# A nanobody against a snaclec-like protein

An isoleucine on a helix of the target, met by both the loops and the framework of the starting nanobody, was the landmark of this site. The target was snaclec EMS16 subunit beta-like from Doryrhamphus excisus, possibly a single domain of it.

Target sequence: MKDNGVCCPEGWTQLNDRCYIVQSDRRNFSDAESICNIIGGNLASIRDAVENVVVFQLAQSENEIPAWIGLHNAFDDGMLFWTDGTVFDFSALVDPFSPGASCAVMGTAFWSAQSCGLELPFVCLRESSCYKK

Starting nanobody: QVQLQESGGGLVQAGGSLRLSCAASGTSVSINDMGWYRQAPGKERELVAGIISGGSTVYADSVKGRFTISRDNAKNTVYLQMNSLKPEDTAVYYCAVDVRRGGGYGNIDRYWGQGTQVTVSS

Modelled complex:
């Protein structure tokens, strides 16, 4: 019996256990995260260099650079978090966060700090529904 | 305690219209993100339409131009107006609310209603 497993929703791009989609509507960081949540994910977290390249190339191929990714300084206390709760242990940041610039954008394969109120396209991430099978 | 009650489902001929309602209690629709989702037999639950606290909306491509999400803050209710219905729209429709649990982004709890059946006959 054949089984046509669909691991990511229509329109999402799969990499291993993750699905990514670029959203071309321009939103501030908070609204971008909310939209990702509504569609079943979070702003993209990035765990390693391979994920970083794929996310960058996906957003670049859609001409949606710079784009929000899910890294932020939650309480302006110097602690960085991915909105999806992924451990922050891989970084491509080239600027430190500061008051007024506490959300991360991907402008190249490197990330920079930006005002969370800026309206940008964004990358959403969700877990693949069938990867661990 | 957050509760959601859907209503307005039923049987309708293709090309017809329905309006779904989702009455919320224990939370406010004005400050939380809300969405309509649907699940057809043998398929995963999928987004139909969402409205975030700031009023921006999002729609699945399959329903754009046919469905409209809205909210009435005074009645603490979210609506889904479904026009030009197709047999492919047949599903159980669920309302959901995303309630922020604490500080920082991404700390949400999603609450679901019990669902309302929509059946579109050809």
């Amino acid at each position: 019996m054949k089984d046509n497993g669909v691991c990511c929703p229509e329109g999402w791009t799969q990499l291993n256990d993750r699905c990514y989609i670029v959203q071309s509507d321009r939103r501030n960081f908070s609204d971008a995260e909310s939209i990702c949540n509504i569609i079943g994910g979070n702003l993209a977290s990035i765990r390693d260099a391979v994920e970083n390249v794929v996310v960058f190339q996906l957003a670049q191929s859609e001409n949606e650079i710079p784009a929000w990714i899910g890294l932020h300084n939650a309480f302006d206390d110097g602690m960085l978090f991915w909105t999806d709760g992924t451990v922050f242990d891989f970084s491509a940041l080239v600027d430190p966060f500061s008051p007024g610039a506490s959300c991360a954008v991907m402008g190249t394969a490197f990330w920079s700090a930006q005002s969370c109120g800026l309206e940008l396209p964004f990358v959403c991430l969700r877990e693949s529904s069938c990867y661990k099978k | 305690q957050v509760q959601l009650q859907e209503s307005g489902g039923g049987l309708v001929q293709a090309g017809g219209s329905l309006r779904l309602s989702c009455a919320a209690s224990g939370t406010s629709v004005s400050i939380n993100d809300m969405g309509w989702y649907r699940q057809a037999p043998g398929k995963e639950r999928e987004l139909v339409a969402g409205i975030i606290s700031g009023g921006s909306t999002v729609y699945a491509d399959s329903v754009k131009g046919r469905f409209t999400i809205s909210r009435d803050n005074a009645k603490n209710t979210v609506y889904l107006q479904m026009n030009s219905l197709k047999p492919e729209d047949t599903a159980v429709y669920y309302c959901a609310v995303d309630v922020r649990r604490g500080g920082g982004y991404g700390n949400i709890d999603r609450y679901w209603g019990q669902g309302t059946q929509v059946t579109v006959s050809s």

All structures and binding effects here were a model's informed guesses, and none was measured. Numbering runs sequentially along each chain, following no antibody scheme. Each variant was compared with the parent sequence, the best design up to that point.

## The target helix and its flanks

D33E/R110M replaced the binder's Asp33, which hydrogen-bonded to target Ser34 and lay against the landmark Ile38, and Arg110, which bonded to the backbone of target Asn37. The variant was predicted to lose much of its affinity. No reliable complex emerged, perhaps because both polar anchors were disturbed.

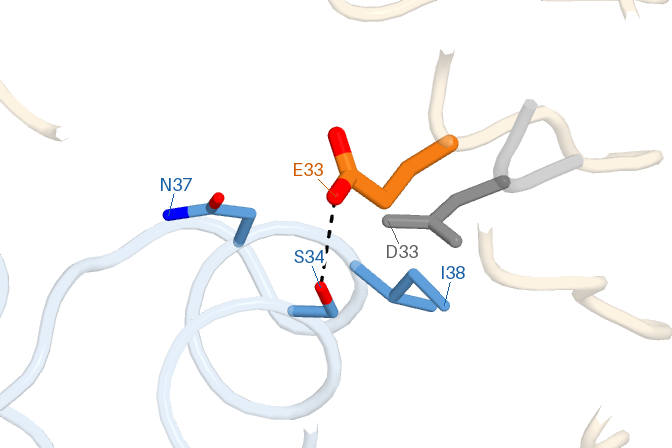
D33E beside target Ser34, Asn37 and Ile38, with the old side chain gray, the new one orange and target residues blue. Dashes in these pictures mark polar contacts in a single prediction; the discussion ignores those that don't recur across predictions.

I52Y/S56Y/T57M altered CDR2, where Ile52 rested on target Asp31, Ser34 and Ile35, Ser56 grazed target Arg27, and Thr57 had no stable partner. The modelled interaction was strongly disfavoured. The binder found no dependable position, and two tyrosines may have been too bulky here.

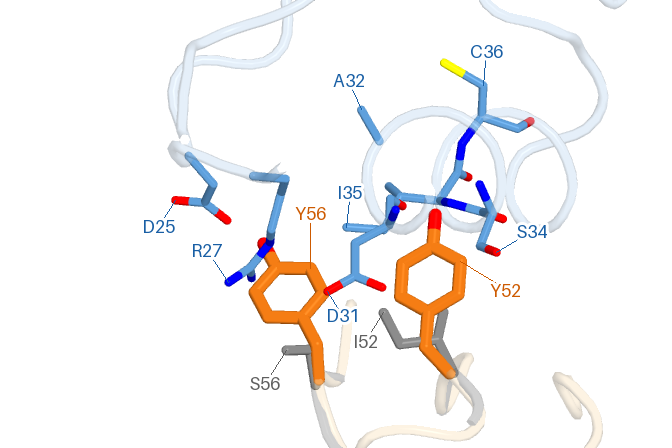
I52Y/S56Y overlaid on the parent pose near target Arg27, Asp31, Ser34 and Ile35.

S56R/V58I changed the binder's Ser56, near target Arg27, and Val58, which leaned on target Ile38. Predicted binding was impaired. Arg56 formed a salt bridge with target Glu119 but pressed against Arg27, where like charges probably repelled. Ile58 only skimmed the helix, and binder Leu47 lost target Ile39.

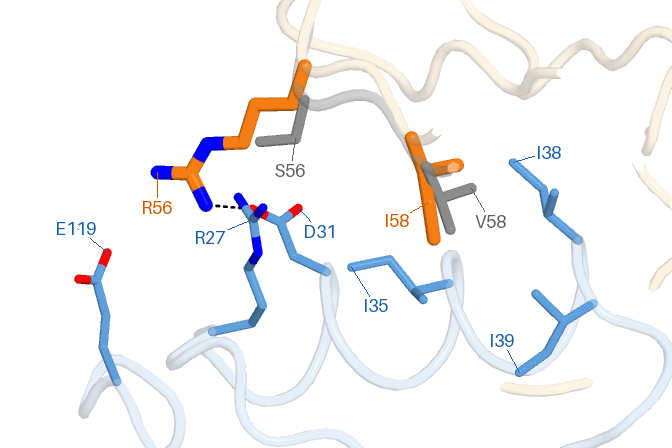
S56R/V58I with target Arg27, Ile35, Ile38, Ile39 and Glu119.

G103K/G104P/R110Y replaced CDR3's unengaged Gly103, Gly104 at the edge of target His72 and Ala74, and Arg110 at target Asn37. It was expected to bind far worse. Lys103 and Pro104 reached target Phe75, but Tyr110 lacked the backbone hydrogen bond. That loss, or reduced loop flexibility, may have outweighed the new packing.

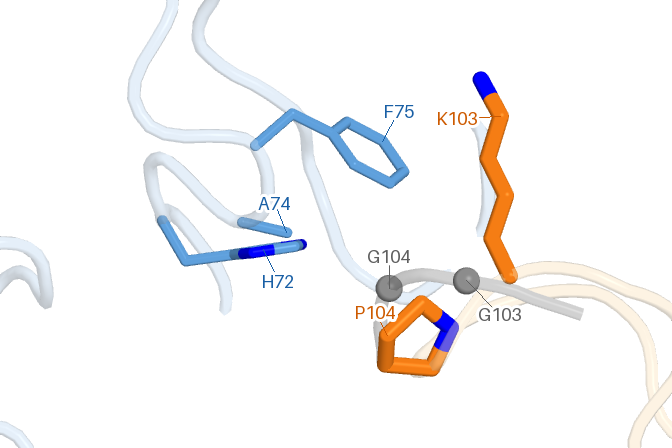
G103K/G104P with target His72, Ala74 and Phe75.

S56A/D98L swapped two lightly engaged binder residues, Ser56 by target Arg27 and Asp98 by target Asn37 and Ile38. The variant gained predicted affinity and became the parent sequence. Leu98 settled against Asn37 and Ile38, while Ala56 stayed peripheral. Binder Arg100 gained a hydrogen bond to Asn37, and binder Tyr105 met target Glu33. Removing a charge beside the nonpolar Ile38 plausibly helped, though neither swap was tested alone.

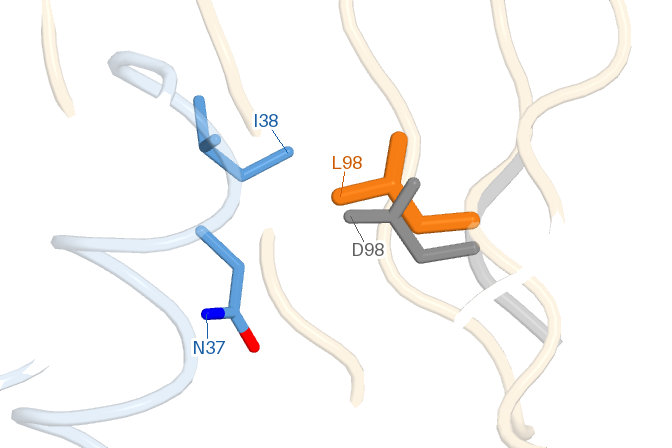
D98L with target Asn37 and Ile38.

## Around target Asn37 and Ile38

L98Y/I108L changed that new leucine and the binder's Ile108, which also lay against target Asn37. The computed interaction was heavily disfavoured. Tyr98 kept only Ile38, and although Leu108 still met Asn37, binder Arg100 and Arg110 lost their hydrogen bonds to it. Binder Tyr105 also left target Glu33, suggesting that the new shapes displaced CDR3.

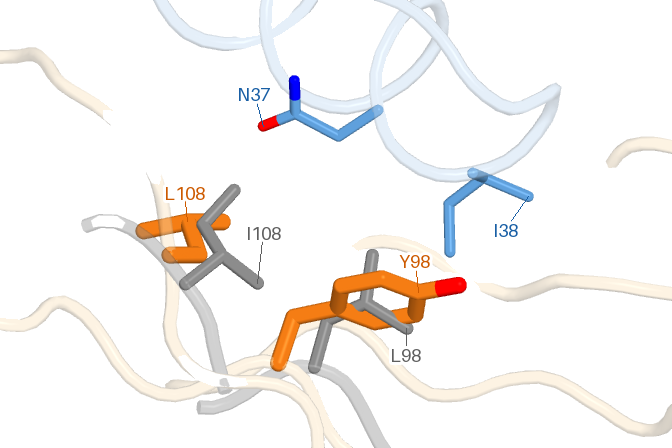
L98Y/I108L with target Asn37 and Ile38.

G35D/G50L added side chains to two binder glycines that brushed target Ile38. Predicted binding was severely impaired. No trustworthy arrangement was found, possibly because the glycines had left room for that isoleucine.

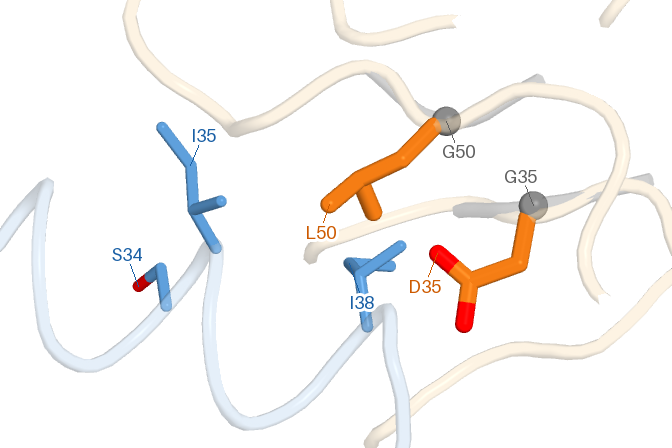
G35D/G50L overlaid on the parent pose near target Ser34, Ile35 and Ile38.

D33W/Y105N/R110Q replaced the binder's helix contacts Asp33 and Arg110, along with Tyr105, which nestled among target Phe29, Glu33, His72 and Thr83. The variant was expected to bind much worse. It could not be placed with confidence, perhaps because aromatic packing and hydrogen bonding suffered together.

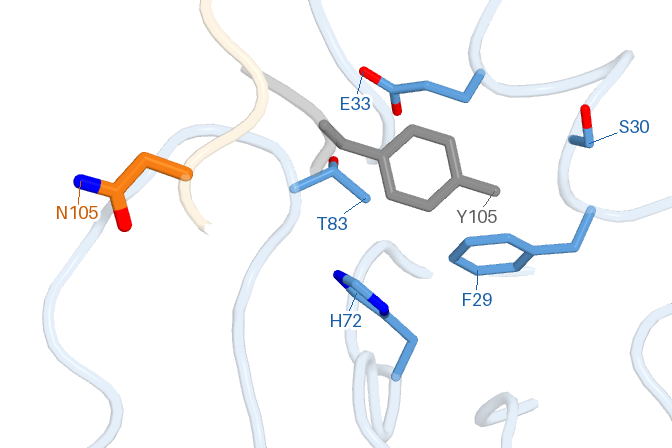
Y105N overlaid on the parent pose near target Phe29, Glu33, His72 and Thr83.

D33M/R100Q changed the binder residues that hydrogen-bonded to target Ser34 and Asn37, respectively. Predicted affinity fell sharply. Met33 touched both without bonding, Gln100 had no lasting contact, and binder Ile108 left Asn37. Packing apparently could not replace the polar links.

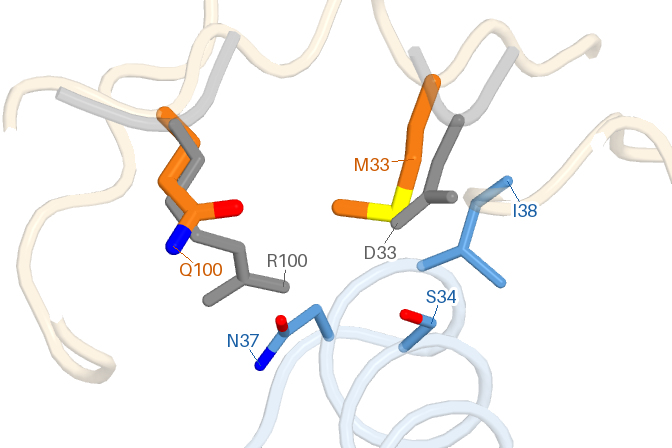
D33M/R100Q with target Ser34, Asn37 and Ile38.

G35R/I52Q/I108V altered the binder's Gly35 near target Ile38, Ile52 on target Asp31, Ser34 and Ile35, and Ile108 on target Asn37. The modelled interaction was greatly disfavoured. With no credible complex to inspect, crowding by Arg35 was only one possible cause.

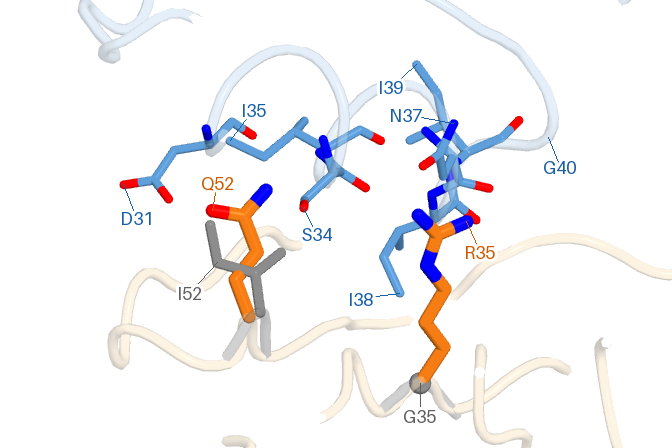
G35R/I52Q overlaid on the parent pose near target Asp31, Ser34, Ile35 and Ile38.

T57F/L98R/R110K replaced the binder's Thr57, now grazing target Arg27, Leu98 on target Asn37 and Ile38, and Arg110 at the Asn37 backbone. Computed binding was badly impaired, and the placement was uncertain. Arg98 may have put a bulky charge against Ile38, while lysine may not have reproduced arginine's bonding geometry.

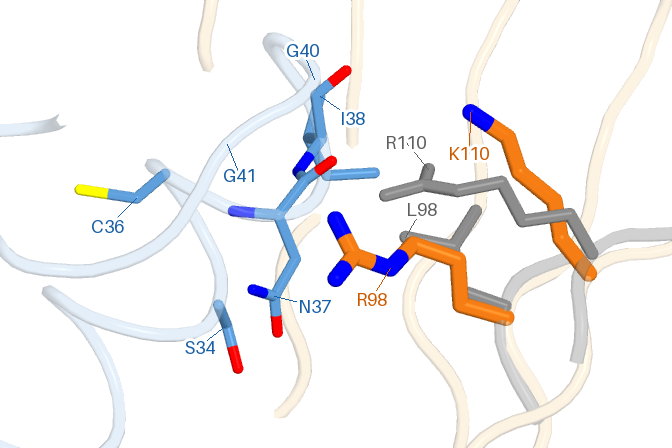
L98R/R110K overlaid on the parent pose near target Asn37 and Ile38.

## CDR3 and the target loop at Thr83

M34E/R100E/G106L changed the binder's Met34, marginally touching target Ile38, Arg100, bonded to target Asn37, and Gly106, joined to target Thr83 by a hydrogen bond between backbones. The variant was predicted to bind far worse. It had no well-defined pose, and either the added negative charges or a distorted loop could have been responsible.

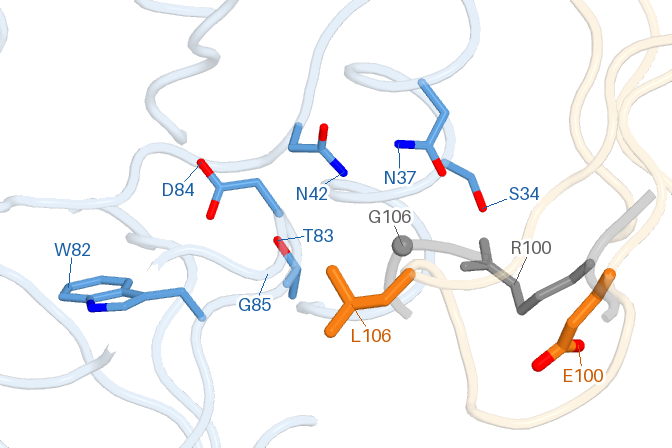
R100E/G106L overlaid on the parent pose near target Asn37, Trp82, Thr83 and Asp84.

D33E/G50W/Y105D swapped the binder's Asp33 at target Ser34, Gly50 beside target Ile38, and Tyr105 in the target patch around Phe29. The variant lost much of its expected affinity. No convincing complex formed, plausibly because one ring was removed from a packing site and another added where space was short.

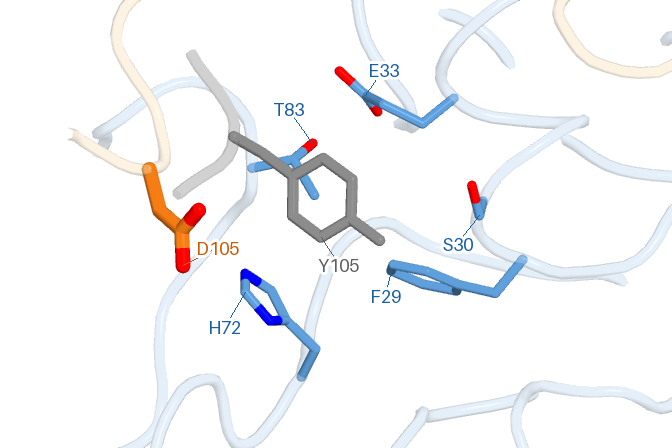
Y105D overlaid on the parent pose near target Phe29, Glu33, His72 and Thr83.

V58T/G106T replaced the binder's Val58, by now only brushing target Ile38, and Gly106 at target Thr83. The predicted interaction was strongly disfavoured, leaving the pose unresolved. The loop may have needed glycine's backbone freedom, although added polarity at position 58 could also have mattered.

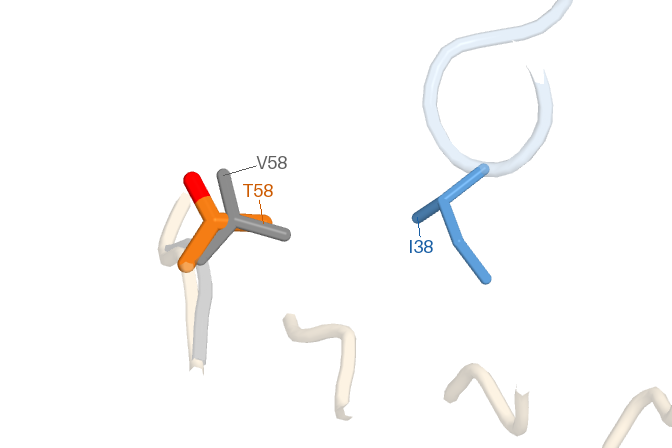
V58T overlaid on the parent pose near target Ile38.

## CDR2 opposite target Arg27, Asp31 and Ile35

I52T/V58I/L98N changed the binder's Ile52 on target Asp31, Ser34 and Ile35, Val58 near target Ile38, and Leu98 on target Asn37 and Ile38. Predicted binding improved, and this variant became the parent sequence. Thr52 hydrogen-bonded to Asp31 while still touching Ser34 and Ile35, and Ile58 lay against Ile35. Binder Ala56 settled onto target Arg27 and Asp31, whereas Asn98 made only light contact. A closer CDR2 fit was the likely reason, though the swaps were not separated.

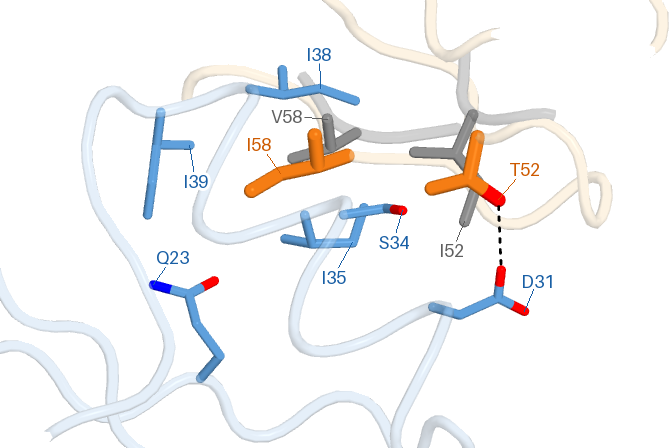
I52T/V58I with target Asp31, Ser34, Ile35 and Ile38.

A56S/I58V restored two starting binder residues, replacing Ala56 on target Arg27 and Asp31 and Ile58 on target Ile35. The variant was expected to bind worse. Yet Ser56 hydrogen-bonded to Arg27 and Asp31, Val58 kept Ile35, and binder Leu47 regained target Ile39, so the contacts did not explain the result.

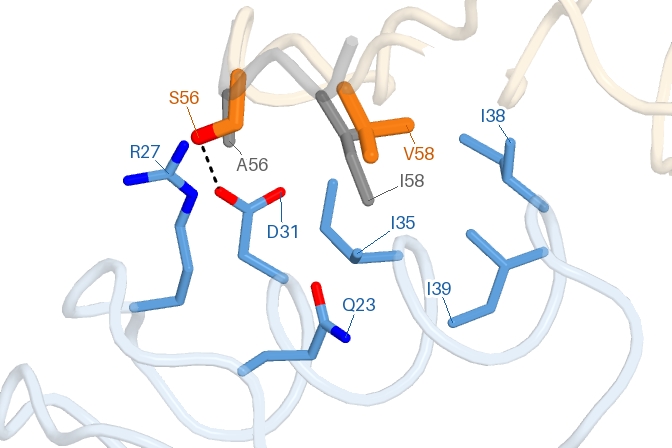
A56S/I58V with target Arg27, Asp31, Ile35 and Ile39.

## The whole interface

The best design carried I52T/S56A/V58I/D98N and was predicted to bind far better than the start, with a confidently modelled interface.

Final nanobody: QVQLQESGGGLVQAGGSLRLSCAASGTSVSINDMGWYRQAPGKERELVAGITSGGATIYADSVKGRFTISRDNAKNTVYLQMNSLKPEDTAVYYCAVNVRRGGGYGNIDRYWGQGTQVTVSS

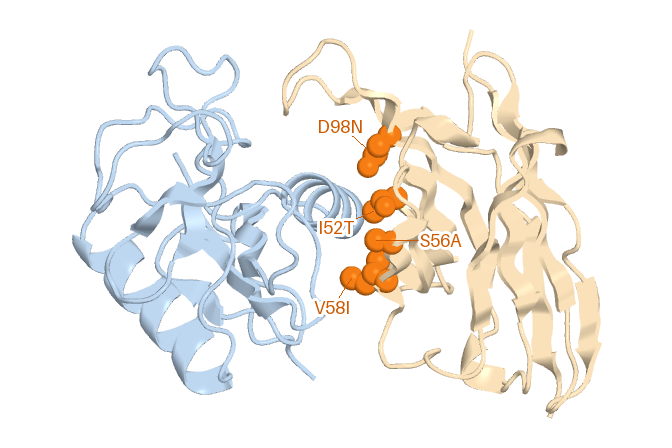
The final complex, with the target pale blue, the binder pale orange and side chains differing from the start as orange spheres.

The predictions favoured a binder that hydrogen-bonded along the target helix: Asp33 to Ser34, Thr52 to Asp31, Arg100 to Asn37, Tyr37 to the Ile38 backbone, and Arg110 to the backbone of Asn37 and Ile38. Aliphatic binder residues supplied packing, with Leu47 on Ile38, Ile58 on Ile35, Ile108 on Asn37 and the small Ala56 against Arg27 and Asp31. In CDR3, the favoured designs kept aromatic Tyr105 by target Phe29 and His72 and Gly106 beside it, and acquired a medium-sized, uncharged residue at 98.

Variants fared poorly in the predictions when they replaced the binder's Asp33, Arg100, Tyr105 or Arg110, added side chains at its glycines 35, 50 or 106, or put tyrosine at 52, 56 or 98 or arginine at 56 or 98. Because every variant combined swaps, these preferences for individual positions remained inferences.